# Fitting a minibinder to a DUF3263 protein

A glutamine stands in the middle of a helical site on the DUF3263 domain-containing protein from Actinomycetes, with an arginine on one side and nonpolar side chains on the other. Facing it is an 86-residue minibinder. All structures and binding outcomes here are computed, not measured.

Target: MPADLLADLLEFERAWLNDPRAGDGRKAQAIRETFGVNETRHYQRVVAAVTSREAWETDPVTTRALSEQLQARSRQRQ

Starting binder: MIEEMKKKLYELLEKIRETGDKKLAYEIMDVVSDVLEKTKDKEEMIEIYKIAIEILEKIVKEFPEKIAAELYLNFLEEKLEDLENQ

Structure prediction before any mutation:
């Protein structure tokens, strides 16, 4: 993943981290406007980022929060 | 397009099983993302999500150390639920 894309992804995700409107479609529209992709492609990139060393070195606070959000979804699968 | 995606996903799954190269899970994610970017029909999207979830469930079961597969599976399951509840 290019380093400038990684930085942009982390900055974007940090801005939405505690926004209660992230789930009502506004984040999905912002993803399309900012990155030109749909949510599926965006979250593929986020998954790649939080499982990479570069994200943990670049912005460990945001990376940890994203990893925790994605893992919390698996605990609600039951 | 869905049948071509399914064939490719199963080929990638077999490669992971044969080689142990779990980085191929990222190729699976690419294939799913590519097809969903081209699809506008809700019922086709539901079928795509179901097939992708089936493949990723097998990967998570057989290769639980590949956390990226589990994280992507979680995302897909949530989006399928959202779509089916519209």

That glutamine, target Gln44, hydrogen-bonds with Asp30 and Ser33 on binder helix 2, whose acidic residues pair with target Arg41. Binder helix 4 stretches between target Glu39 and Arg77. Every edit is to the binder, and each variant is built on and compared with the best design so far.

## Variant 1

Q: What does L71F+Y72N+E78Y do?

A: It is predicted to diminish binding, and no reliable complex emerges. Originally, binder Leu71 nestles among target Val47, Leu70 and Gln71, binder Tyr72 leans on target Gln44, and binder Glu78 pairs with target Arg73. Phenylalanine may crowd the leucine's niche, though the edits cannot be separated.

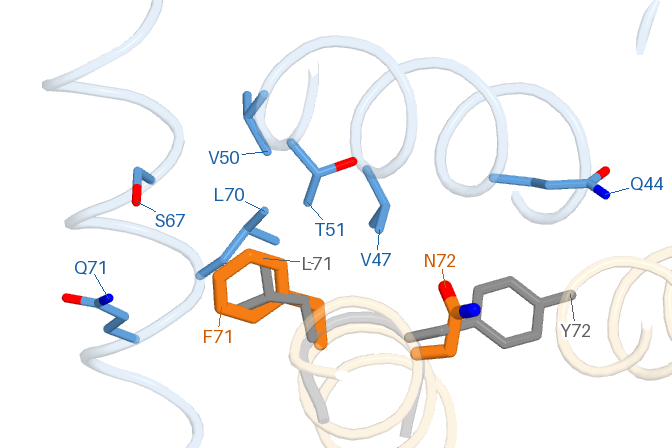
L71F and Y72N near target Gln44, Val47 and Leu70, with old side chains gray, new ones orange and target residues blue. Throughout, dashed lines are the polar contacts of just the one model drawn; the discussion ignores those that don't recur across predictions.

## Variant 2

Q: How does Y26F+E37R+L71F fare?

A: Binding is predicted to diminish, with the binder's placement uncertain. Binder Tyr26, which hydrogen-bonds to target Thr51, loses its hydroxyl, while binder Glu37 reverses charge beside target Arg41. Either change could hurt, as could the repeated L71F.

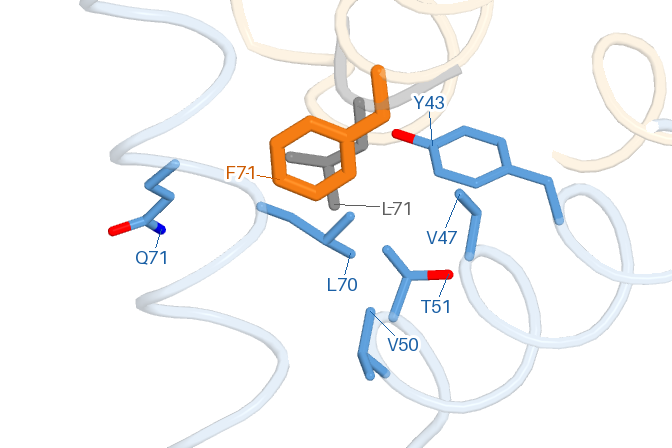
L71F among target Val47, Leu70 and Gln71.

## Variant 3

Q: What follows from N74H+F75R+E77R+E78K on helix 4?

A: The set is predicted to diminish binding greatly. Binder Glu77 and Glu78 originally form salt bridges with target Arg77 and Arg73, so positive replacements plausibly bring repulsion. The binder also gives up hydrogen-bonding Asn74 and the Phe75 ring against target Tyr43. The new contacts are unresolved.

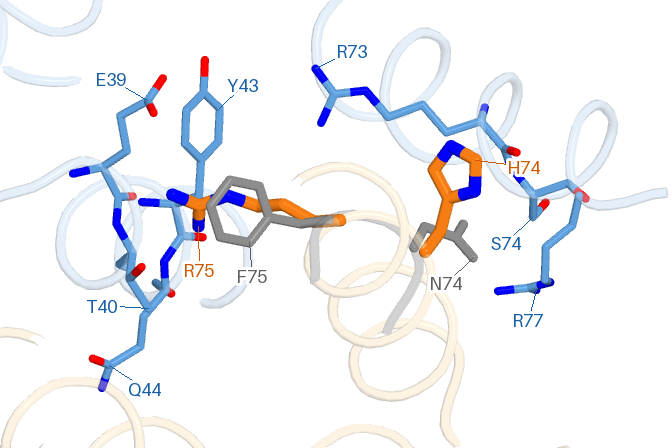
N74H and F75R, laid onto the earlier design's pose, near target Tyr43 and Arg73.

## Variant 4

Q: What is the effect of E18K+E37N+K40D+F75Q?

A: These edits are predicted to diminish binding and give no dependable arrangement. Binder positions 18 and 40 have no lasting target contact beforehand. Likelier causes are losing the charge facing target Arg41 and the ring covering target Glu39, Thr40 and Tyr43.

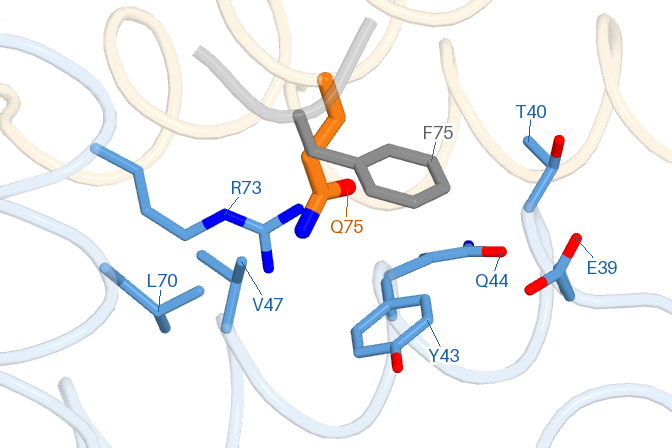
F75Q beside target Glu39, Thr40 and Tyr43.

## Variant 5

Q: What happens with L36P+E37Q+Y72W?

A: Diminished binding is predicted, without a trustworthy structure. Proline replaces a leucine resting on target Thr40 and may distort binder helix 2. E37Q also removes a charged partner of target Arg41, and Y72W adds bulk beside target Gln44.

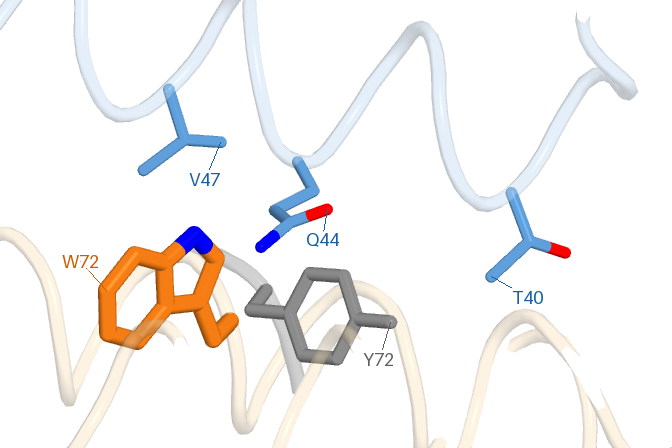
Y72W near target Thr40, Gln44 and Val47.

## Variant 6

Q: How does L36M+L71V+L73R compare?

A: It is predicted to diminish binding, and its docking is unclear. The shorter binder Val71 may fail to reach target Val47 and Leu70, while L73R introduces a positive charge where leucine only grazes target Arg77.

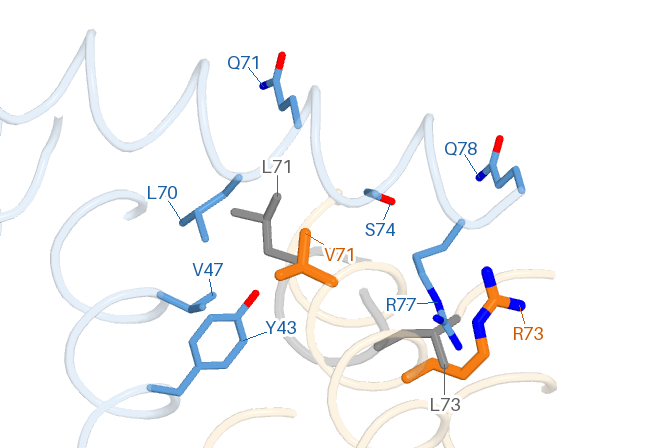
L71V and L73R with target Val47, Leu70 and Arg77.

## Variant 7

Q: What comes of Y49Q+Y72L+L73W?

A: The trio is predicted to diminish binding. Beforehand, binder Tyr72 lies against target Gln44, while binder Tyr49 and Leu73 merely brush the target. With no credible new complex, the contacts do not identify a cause.

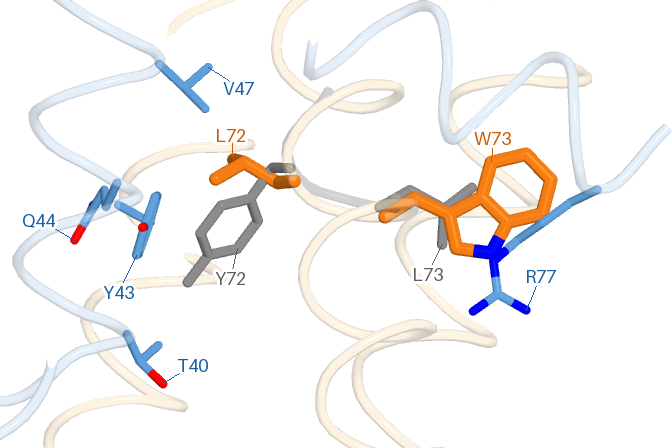
Y72L and L73W near target Gln44, Val47 and Arg77.

## Variant 8

Q: Where does M29F+D30T+E78Q lead?

A: Predicted binding is about unchanged. Binder Phe29 stays on target Gln44 but trades target Val47 for Thr40. Binder Thr30 and Gln78 hydrogen-bond to target Gln44 and Arg73, respectively, without the former salt bridges. Binder Glu37 switches from target Arg41 to Arg32 and Asn38. Gains and losses appear to cancel, and the edits are not kept.

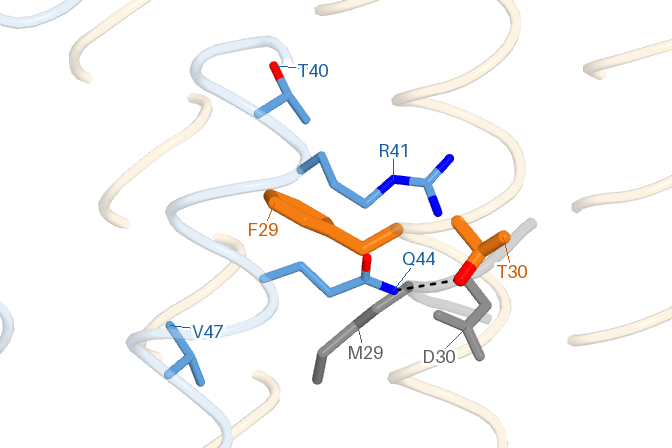
M29F and D30T facing target Thr40, Arg41 and Gln44.

## Variant 9

Q: What does E37D+F75Y+E78A do?

A: It leaves predicted binding roughly level, so the starting design stays. Binder Tyr75 retains the ring's packing and adds a hydrogen bond to the target Thr40 backbone, while binder Asp37 bonds to target Asn38. These may offset the salt bridges lost to target Arg41 and Arg73.

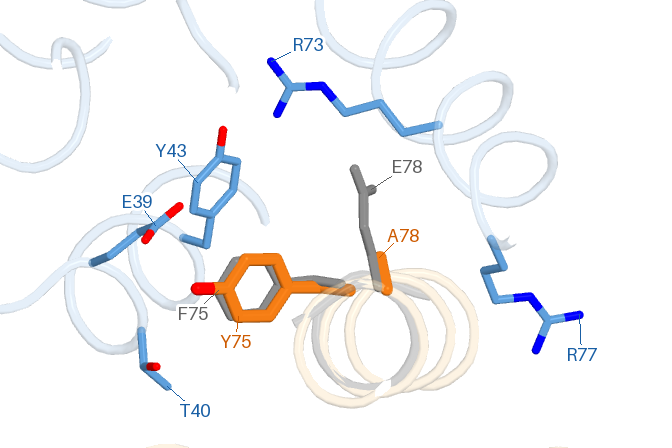
F75Y and E78A with target Thr40, Tyr43 and Arg73.

## Variant 10

Q: How does I67L+E70R+N74D+E78Q fare?

A: It is predicted to boost binding and becomes the best design so far. Binder Leu67 reaches target Gln71, which isoleucine does not steadily touch. Binder Arg70 and Asp74 hydrogen-bond to target Ser74, and binder Glu81 gains a salt bridge to target Arg77. Aspartate may suit this arginine-rich helix, and together the gains seem to outweigh the lost pairing with target Arg73.

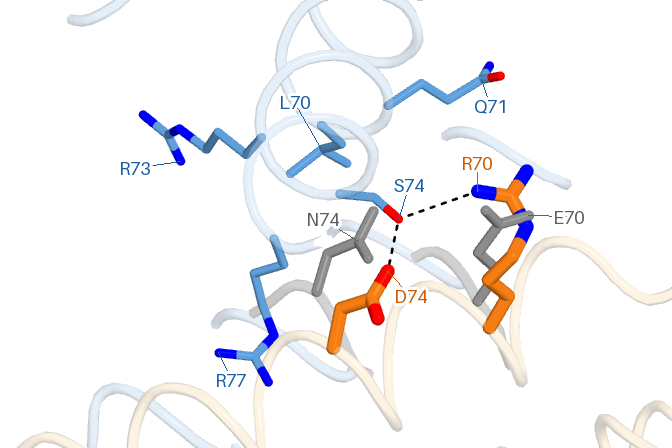
N74D and E70R beside target Gln71, Ser74 and Arg77.

## Variant 11

Q: What happens when Y26M+Y72L+F75H replaces three aromatic residues?

A: A boost in binding is predicted, and the edits carry forward. Binder Met26 lies against target Val47 and Ala48, and binder Leu72 against target Gln44 and Val47. Binder His75 still covers target Thr40 and Tyr43 and now hydrogen-bonds to that threonine, as does binder Tyr49, although binder Arg70 releases target Ser74. Slimmer side chains may seat the helices better. Y72L also appears in variant 7, so the accompanying residues seem to matter.

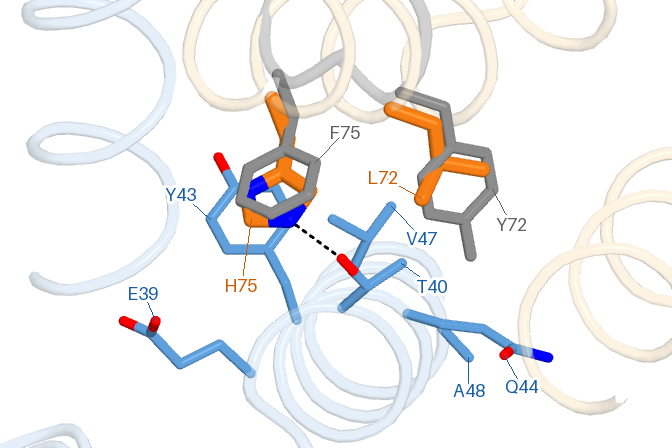
Y72L and F75H against target Thr40, Tyr43 and Gln44.

## Variant 12

Q: What is the effect of D30S+Y49S+L67H?

A: Binding is predicted to diminish sharply, with no settled placement. Each replaced binder residue has a partner: Asp30 holds target Arg41 and Gln44, Tyr49 bonds to target Thr40, and Leu67 touches target Gln71. Since variant 8 tolerates D30T, losing that charge may not be the whole explanation.

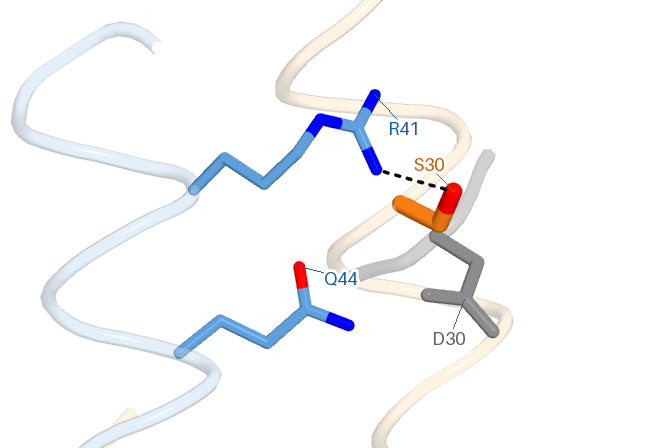
D30S near target Arg41 and Gln44.

## Variant 13

Q: How does S33V+K40D+Y49F compare?

A: This combination is predicted to boost binding and is retained. Binder Val33 exchanges serine's hydrogen bond to target Gln44 for packing across target Thr40 and Arg41, whose carbon atoms may suit a small nonpolar neighbor. Binder Asp40 and Phe49 make no persistent target contact but could act indirectly. Elsewhere, binder Lys22 gains hydrogen bonds to the backbone of target Ala48 and Thr51, while binder Asp34 parts from target Arg41.

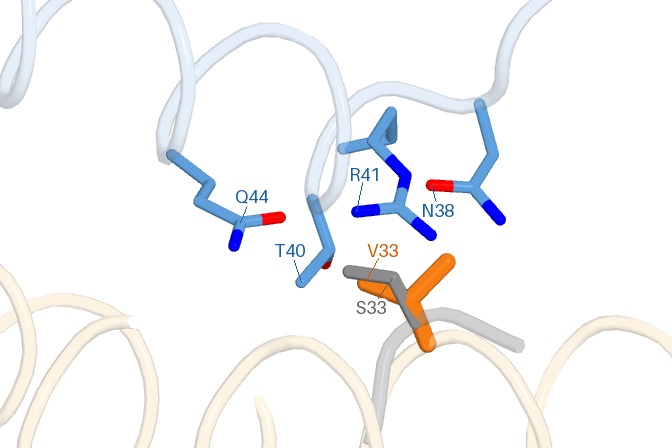
S33V beside target Thr40, Arg41 and Gln44.

## Variant 14

Q: What follows from K22N+V33E+H75E+Q78Y?

A: Greatly diminished binding is predicted, and the geometry is uncertain. Asparagine is probably too short to copy binder Lys22's bonds to the target backbone. Glutamates replace the valine and histidine around target Thr40, possibly burying charge, and binder Glu75 may repel target Glu39.

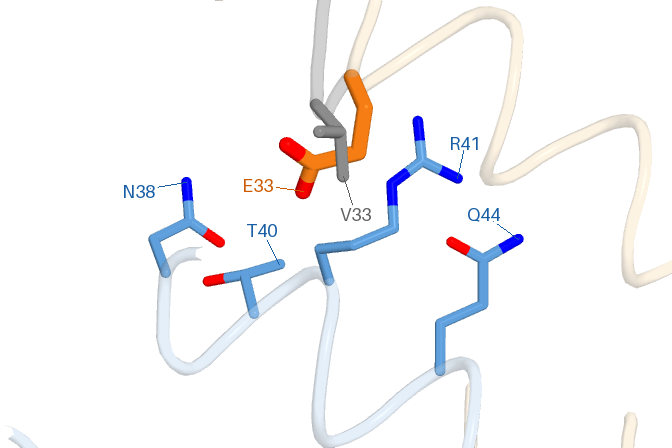
V33E near target Asn38, Thr40 and Arg41.

## Variant 15

Q: What does K22Q+M26T+A68W do?

A: It is predicted to diminish binding severely. Binder Gln22 keeps a hydrogen bond to target Thr51 but lacks lysine's packing and backbone bonds. Binder Thr26 only skims target Gln44, whereas methionine spans target Gln44, Val47 and Ala48. Binder Trp68 adds bulk with hardly any contact. The shorter residues at 22 and 26 probably loosen this end of the interface.

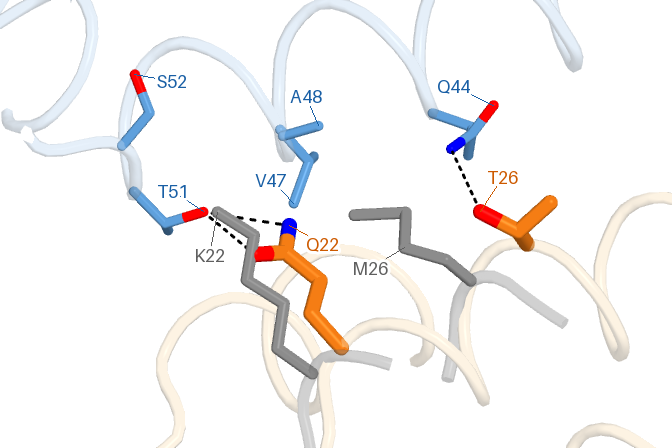
K22Q and M26T facing target Gln44, Ala48 and Thr51.

## Variant 16

Q: What comes of M29K+D74N+Q78Y?

A: The edits are predicted to diminish binding greatly, leaving no convincing complex. M29K may bury a charge where methionine meets target Gln44. D74N neutralizes the partner of target Ser74, and Q78Y enlarges a side chain resting on target Arg77. Their separate effects are unknown.

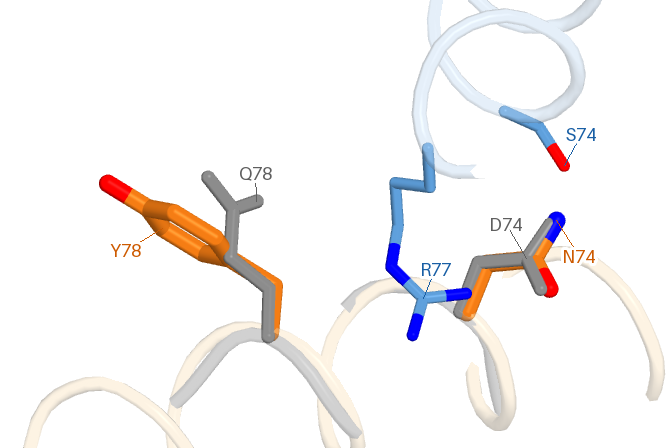
Q78Y and D74N, laid onto the earlier design's pose, beside target Ser74 and Arg77.

## What this target wants from a binder

The best design overall is variant 13, which includes the edits of variants 10 and 11. Together they are predicted to boost binding greatly over the start.

Final binder: MIEEMKKKLYELLEKIRETGDKKLAMEIMDVVVDVLEKTDDKEEMIEIFKIAIEILEKIVKEFPEKLAARLLLDHLEQKLEDLENQ

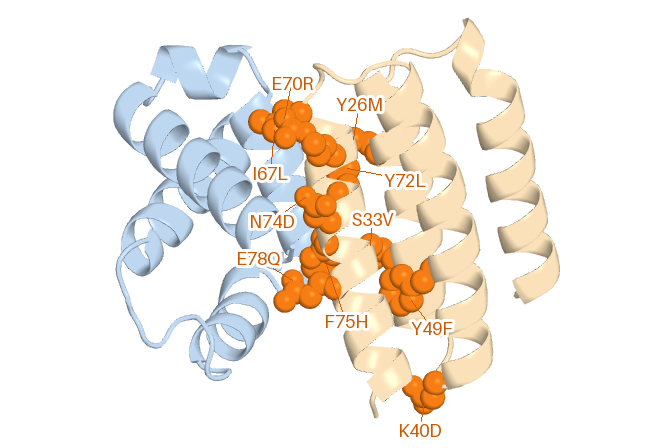
The whole final complex, with the target pale blue, the binder pale orange and side chains that differ from the start as orange spheres.

Because the edits come in groups, preferences at single positions are inferences. On binder helix 2, the predictions favor a long hydrogen-bond donor, Lys22, reaching the backbone of target Ala48 and Thr51, and flexible, nonpolar Met26 and Met29 around target Gln44. Binder Asp30 links target Arg41 and Gln44, while the binder's aliphatic Val33 and Leu36 cover target Thr40.

On binder helix 4, they favor leucines at 67, 71 and 72 over the patch around target Val47, Leu70 and Gln71, and a ring at 75 against target Thr40 and Tyr43. Polar residues line the edge, with binder Asp74, Glu77 and Lys79 meeting target Ser74, Arg77 and Glu39, respectively.

The predictions disfavor combinations that turn the binder's acids into bases beside the target's arginines, put charge at packing positions 29, 33 or 75, shorten residues 22 and 26, resize binder Leu71 or place proline in helix 2.